Reshaping a minibinder for the guanylate kinase-like domain of MPP3

The starting design is a helical minibinder of 83 residues with an acidic tail at its N-terminus. It rests its first and fourth helices against the guanylate kinase-like domain of human MAGUK p55 subfamily member 3 (MPP3). Every structure and binding outcome here is computed, and none has been measured.

Target sequence: PRLVVLIGSLGARLHELKQKVVAENPQHFGVAVPHTTRPRKSHEKEGVEYHFVSKQAFEADLHHNKFLEHGEYKENLYGTSLEAIQAVMAKNKVCLVDVEPEALKQLRTSEFKPYIIFVKPAIQEKRKTPPMSPACEDTAAPFDEQQQEMAASAAFIDRHYGHLVDAVLVKEDLQGAYSQLKVVLE

Starting design: GDDDDDDDDDYARLKALKRVARYIMIKLREKGVSEEDLKRYRRKLESGGESSKEAVEELKKKYSSAPAIQRLLKIYERILNNQ

Predicted starting complex, target first:
């Protein structure tokens, strides 16, 4: 595939998975560079971390339906454009993008031919075989409560979007999910 | 540090917050919350700043008897606080 689309239920950690895949194989995978109205910081470069644009330009693009997804965070606008996805594909790389499920319809076209992966988090407690950091132990009770909502969100996606999904990854940990993803993309 | 938390993951954190906020909005709509109030809560929860914290506290108080909303608000807070 030329485009791999990740959707996930609560707890899926899609950003981390995406970062790991690109870091491990940057010659073959890329991510769509998002747009932002946040001012560029001195260590950032245009077209690398973001496309840095004015609020007026962002809002014009939004009005013209240029964004697959968009939002506001700390008074700055952010968005993923269809053009940014196309730019990765034009470099003969597989584009990795994570989206909310309602964006899938915009991508399911002959131009994009997306391979859609639903990433589910592990429902059980974290394994102890790799040593846990002390920070992980103080979240054990919240994990039990999170598991209820994680399971509910996964069921919601299965029910309403499962028919659009090409593969399911069950993420027991980040390394396992990465290995599973590589097998699926072979 | 001064700006190390602001830089590299802002969009990823926004997307994670929006994902949780979406389920919160679904639950609030099920409780009969007006579309005007839903729009207000969505804007606040997706902002990532002080208004997000205010909205979380307001919703915790208003919906203290709604376990799913309380659980979603805890998840939202962990993401907001980078936990």
């Amino acid at each position: 595939p030329r485009l791999v689309v990740l959707i996930g239920s609560l707890g899926a950690r899609l950003h981390e998975l995406k970062q790991k895949v690109v870091a491990e194989n940057p010659q073959h995978f890329g991510v769509a560079v998002p747009h932002t109205t946040r001012p560029r910081k001195s260590h950032e470069k245009e077209g690398v971390e973001y496309h840095f644009v004015s609020k007026q330009a962002f809002e014009a693009d939004l009005h013209h339906n240029k964004f697959l997804e968009h939002g506001e965070y700390k008074e700055n606008l952010y968005g993923t454009s269809l053009e940014a996805i196309q730019a990765v594909m034009a470099k003969n790389k597989v584009c990795l993008v994570d989206v909310e499920p309602e964006a899938l319809k915009q991508l399911r076209t002959s131009e994009f031919k997306p391979y859609i992966i639903f990433v589910k988090p592990a429902i059980q407690e974290k394994r102890k075989t790799p040593p846990m950091s002390p920070a992980c132990e103080d979240t054990a009770a919240p994990f039990d409560e999170q598991q209820q909502e994680m399971a509910a969100s996964a069921a919601f996606i299965d029910r309403h979007y499962g028919h659009l999904v090409d593969a399911v990854l069950v993420k027991e940990d980040l390394q396992g999910a990465y290995s599973q993803l590589k097998v699926v993309l072979e | 540090g001064d700006d190390d938390d602001d830089d590299d993951d802002d969009y990823a954190r926004l997307k994670a917050l929006k994902r949780v906020a979406r389920y919160i909005m679904i639950k609030l709509r099920e409780k009969g919350v007006s579309e005007e109030d839903l729009k207000r809560y969505r804007r606040k929860l997706e902002s990532g700043g002080e208004s997000s914290k205010e909205a979380v506290e307001e919703l915790k108080k208003k919906y203290s008897s709604a376990p799913a909303i309380q659980r979603l608000l805890k998840i939202y807070e962990r993401i907001l606080n980078n936990q």

Helix 1 supplies most of the interface. The binder's Tyr11 nestles among target Pro34, Tyr50 and Tyr78, while its Leu14 and Leu17 lean on target Tyr73. Binder Lys15, Arg19 and Arg22 face an acidic stretch, target Asp98, Glu100 and Glu102. Farther along, binder Tyr23 and Ile26 meet target Phe156, and helix 4 lies beside target Glu145 and Glu149.

Each step mutates the baseline, meaning the best design so far, and is compared with it. Residues belong to the binder unless marked as the target's.

1. Leu14→Ile + Ile26→Val alters two helix 1 residues, the first touching target Gly71, Glu72, Tyr73 and Tyr78, the second target Phe156. Predicted affinity falls. Both replacements keep those partners, so their own contacts do not explain the loss, although Arg71 loses its salt bridge to target Glu149.

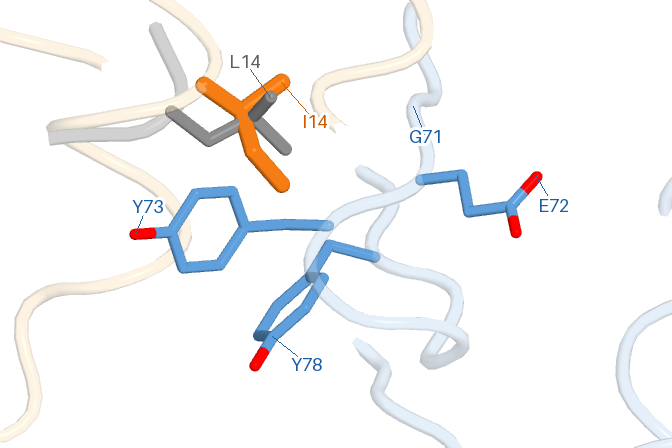
Leu14→Ile, with the old side chain in gray, the new one in orange, and target Gly71, Glu72, Tyr73 and Tyr78 in blue. Throughout, dashed lines are the polar contacts of just the one model drawn; the discussion ignores those that don't recur across predictions.

2. Asp8→Leu + Gly48→Met + Arg78→Lys changes two loop residues that only graze the target and a helix 4 arginine resting on target Pro142. Predicted binding is essentially unchanged. Met48 reaches target Tyr73 while Lys78 finds no lasting partner, so a gain and a loss may cancel.

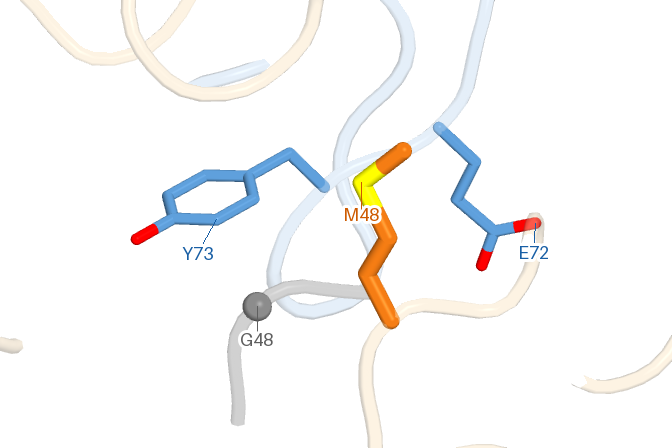
Gly48→Met beside target Glu72 and Tyr73.

3. Tyr11→Asn + Arg13→Phe + Ile75→Asn replaces residues that hydrogen-bond to target Thr80, hydrogen-bond to target Tyr73, and lie against target Gln146 and Glu149, respectively. The result is a large predicted loss. Those hydrogen bonds disappear, though Phe13 still touches target Tyr73, and Asn75 disengages. Small polar side chains probably fill these sites poorly, but no single mutation can be blamed.

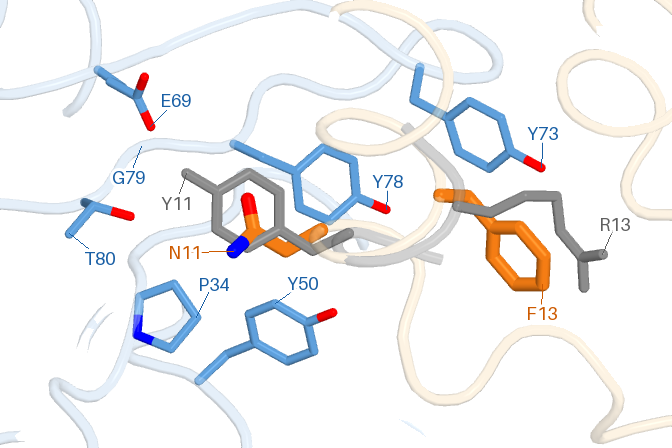
Tyr11→Asn + Arg13→Phe among target Pro34, Tyr50, Tyr73, Tyr78 and Thr80.

4. Asp9→His + Arg13→Trp + Tyr23→Asn affects hydrogen bonds to target His15 and Tyr73, along with a ring lying against target Leu10, Ser153 and Phe156. The variant scores about level with the baseline. His9 keeps its hydrogen bond, Trp13 stays on target Tyr73, and Asn23 bonds to target Ser153, suggesting that position 23 can manage without a ring.

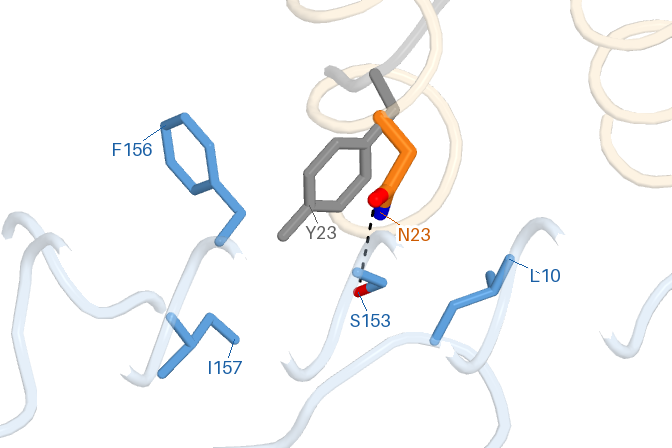
Tyr23→Asn near target Leu10, Ser153 and Phe156.

5. Gly1→Ser + Leu14→Ile + Gly48→Met combines the free N-terminus, the leucine on the target's strands, and the glycine skimming target Tyr73 and Lys74. Predicted binding is reduced. Met48 meets target Tyr73, but Arg13 and Leu17 stop packing there, and Ile14 loses target Gly71 and Glu72. Ile14, shared with step 1, is a plausible cause.

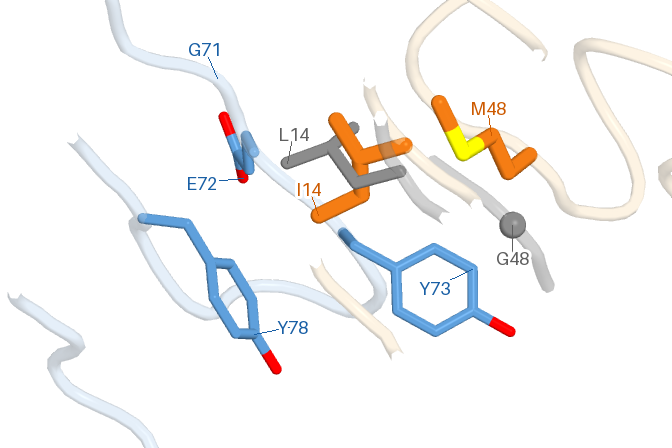
Leu14→Ile + Gly48→Met with target Gly71, Glu72, Tyr73 and Tyr78.

6. Tyr11→His + Lys15→Tyr + Arg78→Gln changes the residues that hydrogen-bond to target Thr80, pair with target Asp98 and touch target Pro142. This design scores below the baseline. His11 no longer reaches target Thr80, and Tyr15 trades the salt bridge for a hydrogen bond to target Glu69. Either loss could outweigh Gln78's new bond to target Gln146.

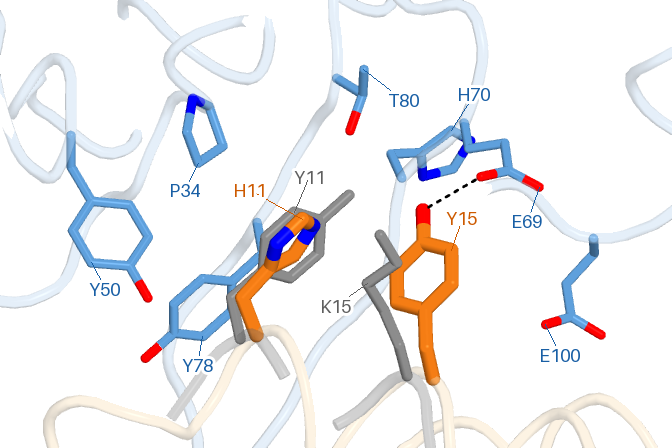
Tyr11→His + Lys15→Tyr amid target Tyr50, Glu69, Tyr78, Thr80 and Glu100.

7. Ile26→Val + Lys44→Arg trims a side chain on target Phe156 and swaps a helix 2 residue with no stable partner. Predicted affinity holds steady. Val26 still reaches the ring and Arg44 stays unengaged, so isoleucine's extra carbon appears dispensable.

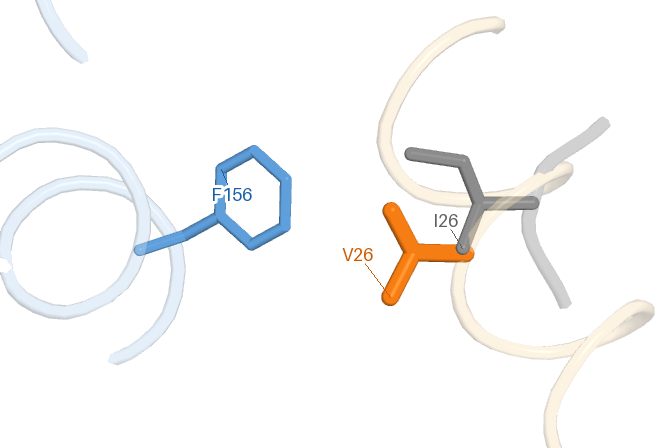
Ile26→Val next to target Phe156.

8. Val20→Ala + Glu36→Ala + Asn82→Pro shrinks a helix 1 residue touching target Leu10 and alters two positions outside the interface. Predicted affinity rises, and all three mutations enter the baseline. Ala20 only brushes target Leu10, which Ile75 now contacts, and Tyr23 gains a hydrogen bond to target Ser153. The smaller residue may let the helices settle differently, though its effect is not isolated.

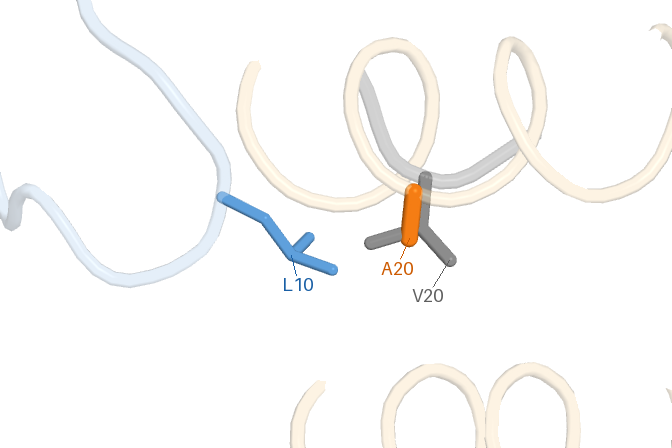
Val20→Ala beside target Leu10.

9. Tyr23→Met replaces the ring that hydrogen-bonds to target Ser153 and leans on target Phe156. A slight predicted gain follows, and Met23 is kept. It lies against target Ala152 and Ser153, while Lys15 gains a salt bridge to target Glu69. A flexible, nonpolar chain may fit this helical surface a little more comfortably.

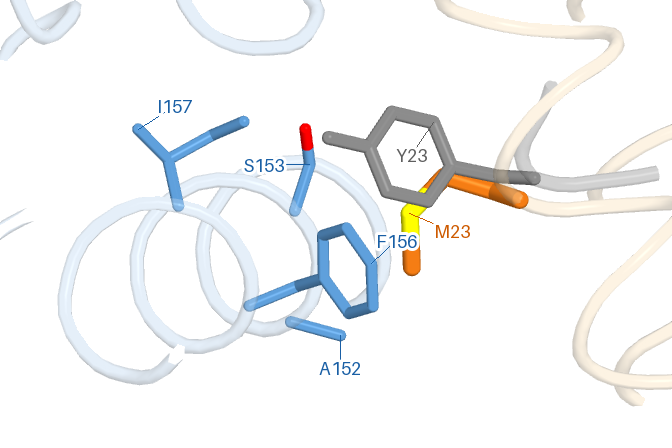
Tyr23→Met with target Ala152, Ser153 and Phe156.

10. Asp9→Pro comes just before helix 1, where the aspartate touches target His15 and hydrogen-bonds to target Tyr50. The score hardly moves. Proline keeps the first contact and gives up the second, which may be minor or offset by new salt bridges from the tail to target Arg13.

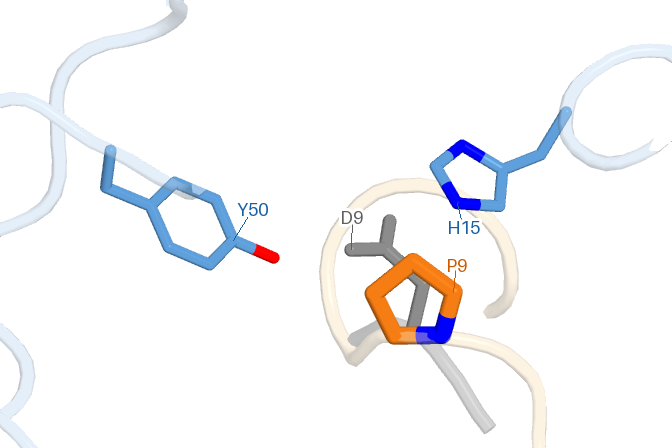
Asp9→Pro near target His15 and Tyr50.

11. Gly1→Ser + Leu17→Ala + Gly48→Met involves the free terminus, a leucine on target Tyr73 and the loop glycine close by. There is no clear predicted gain or loss. Ala17 loses the ring, while Met48 takes it up and forms a backbone hydrogen bond with target Lys74, perhaps compensating.

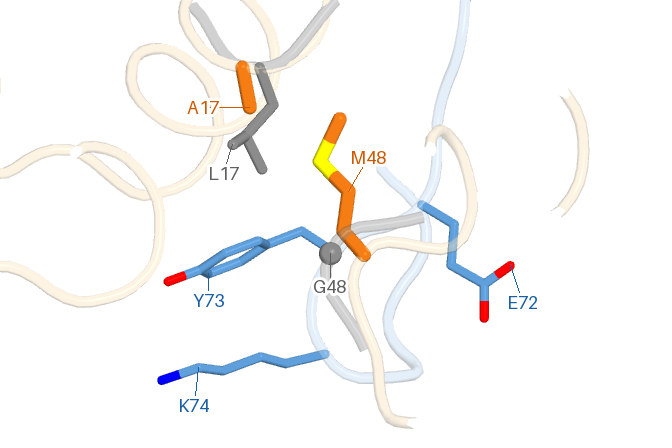
Leu17→Ala + Gly48→Met around target Glu72, Tyr73 and Lys74.

12. Leu14→Ile + Ile26→Val repeats step 1 on the current baseline, with Leu14 still on the target's strands and Ile26 on target Phe156. The pair is slightly superior by the score and is carried forward. Both keep their partners, while Arg19 adds packing against target Gly8 and Met23 against target Phe156. The reversal suggests that the mutations from steps 8 and 9 change which shapes fit best.

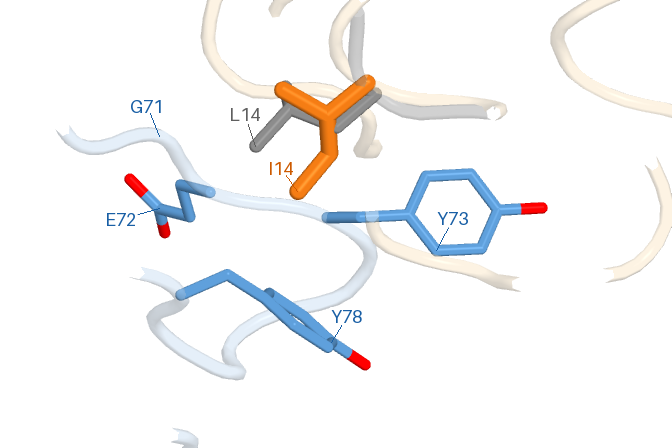
Leu14→Ile against target Gly71, Glu72, Tyr73 and Tyr78.

13. Gly48→Met, on its own, replaces a glycine whose backbone now hydrogen-bonds to that of target Lys74. Predicted binding stays about the same. Met48 exchanges that bond for contact with target Tyr73, apparently an even trade.

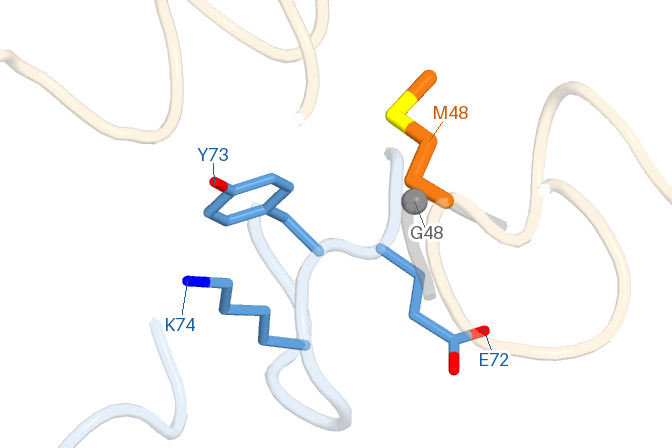
Gly48→Met alongside target Glu72, Tyr73 and Lys74.

14. Asp7→Asn removes a charge from a tail residue that has no lasting target contact in this baseline. The two designs score alike. Asn7 is equally unattached, and other tail residues pick up new partners, as might be expected of a mobile segment.

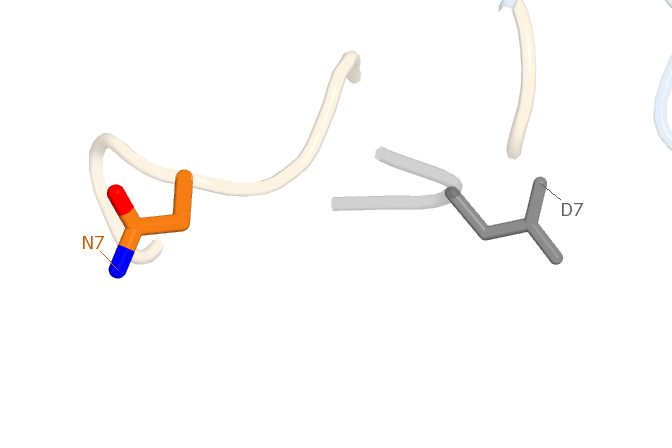
Asp7→Asn, with the old binder laid onto the new pose.

15. Asp5→Trp + Arg19→Tyr + Arg71→Glu replaces a free tail residue and two arginines, salt-bridged to target Glu100 and Glu149 respectively. Predicted affinity is little changed. Both bridges vanish and Glu71 sits near the like-charged target Glu145. However, Trp5 finds target Leu10 and Met150, and Tyr19 reaches target Pro101 and Ile157 while still bonding to the backbone of target Gly8. New packing may repay the lost charge pairing.

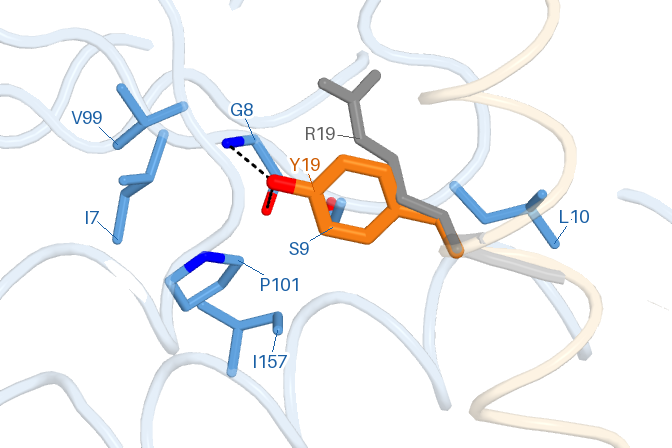
Arg19→Tyr among target Gly8, Ser9, Leu10, Pro101 and Ile157.

16. Asp9→Ser + Asp10→Trp + Arg19→Leu alters three polar links: Asp9 to target Tyr50, Asp10 to target Arg38 and Tyr78, and Arg19 to target Gly8, Ala12 and Glu100. The variant scores far below the baseline, and the binder shifts position. Trp10 takes up target Pro34 and Tyr50 as Tyr11 loses them, suggesting that it crowds the tyrosine out. Leu19, unlike arginine or tyrosine, also has no side-chain hydrogen bond to offer.

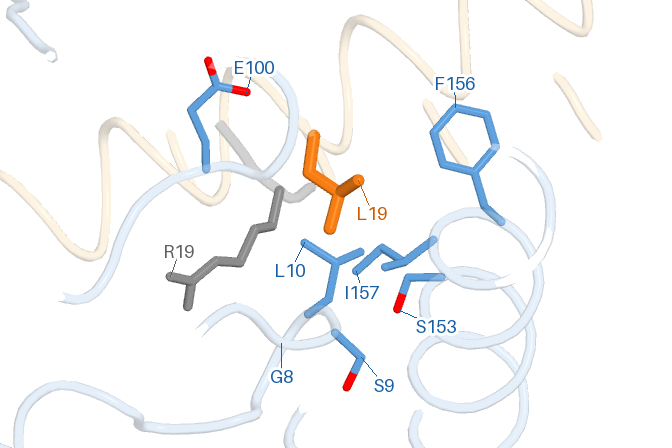
Arg19→Leu near target Gly8, Leu10, Glu100, Phe156 and Ile157.

17. Asp9→Gln + Leu17→Met changes the aspartate at target His15 and Tyr50 and the leucine on target Tyr73. Predicted binding is slightly reduced. Neither replacement holds those contacts firmly, Asp10 loses its salt bridge to target Arg38, and Tyr11 loses target Tyr50. Since both positions tolerate other substitutions, these indirect effects may matter more.

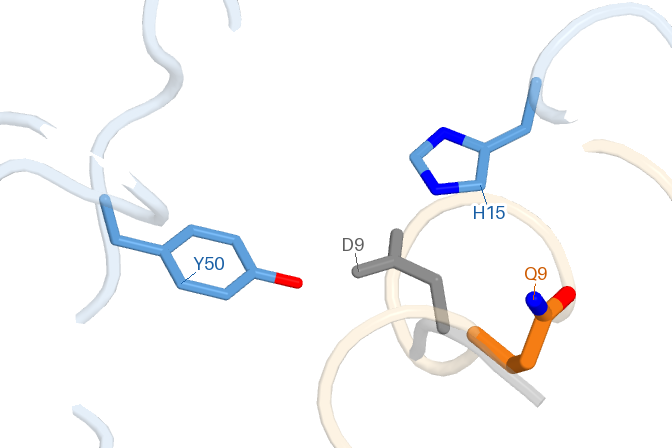
Asp9→Gln beside target His15 and Tyr50.

18. Glu46→Arg reverses a charge on helix 2 at the fringe of target Glu72. The score is roughly unchanged. Arg46 remains just as peripheral and forms no salt bridge, so the opposite charges probably meet too loosely to help.

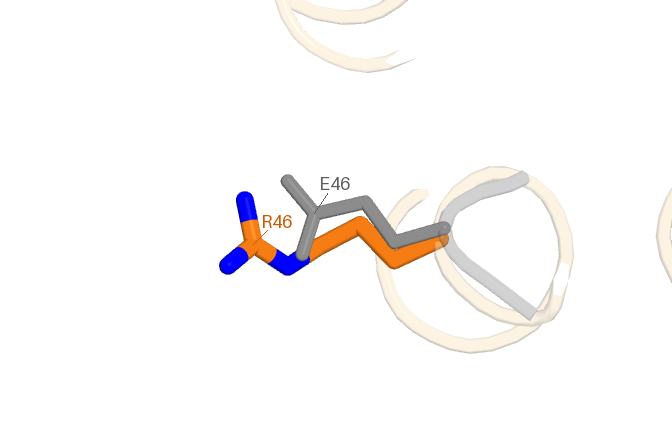
Glu46→Arg in close-up.

19. Tyr11→Val + Arg71→Leu replaces the tyrosine bonded to target Thr80 and the arginine paired with target Glu149. The design is inferior by the score. Val11 still touches target Pro34, Tyr50 and Tyr78 but misses target Gly79 and Thr80, while Leu71 packs near target Ala141 without a salt bridge. As in steps 3 and 6, losing the tyrosine is a likely, unproven cause.

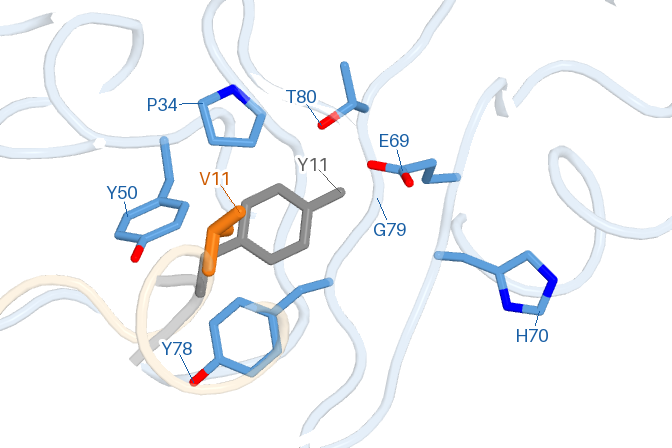
Tyr11→Val among target Pro34, Tyr50, Tyr78, Gly79 and Thr80.

The best design is the baseline set at step 12, carrying Leu14→Ile + Val20→Ala + Tyr23→Met + Ile26→Val + Glu36→Ala + Asn82→Pro. It scores far above the starting design, and its interface is predicted with confidence.

Final design: GDDDDDDDDDYARIKALKRAARMIMVKLREKGVSEADLKRYRRKLESGGESSKEAVEELKKKYSSAPAIQRLLKIYERILNPQ

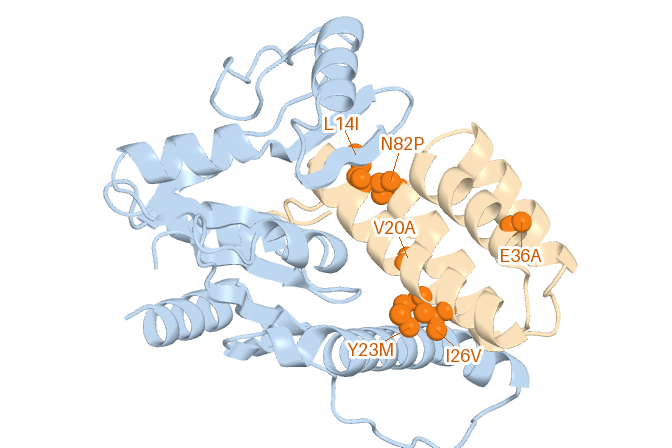
The final complex, with the target in pale blue, the binder in pale orange, and side chains that differ from the start as orange spheres.

The predictions favor a binder anchored by helix 1. Position 11 appears to need tyrosine, whose ring fits among target Pro34, Tyr50 and Tyr78 and whose hydroxyl reaches target Thr80. Every variant that replaces or displaces it scores lower, though always with other mutations present. Beside it, the best design keeps Asp10 paired with target Arg38 and lays the nonpolar Ile14 and Leu17 over target Tyr73.

Positive side chains at 15, 19 and 22 complement the target's acidic stretch, although tyrosine at 19 is tolerated in one combination. The favored combination continues with a small residue at 20, then methionine at 23 and valine at 26 against target Phe156. On helix 4, Arg71 pairs with target Glu149 and the hydrophobic Ile75 covers target Leu10.

The predictions argue against a shorter side chain at 11 and, more tentatively, against bulk at 10, a lost charge at 15 or a small polar residue at 75. Mutations in the tail or at 46 and 48 bring no clear benefit. The predicted gains accompany modest changes of shape along helix 1, and their value can depend on the rest of the design.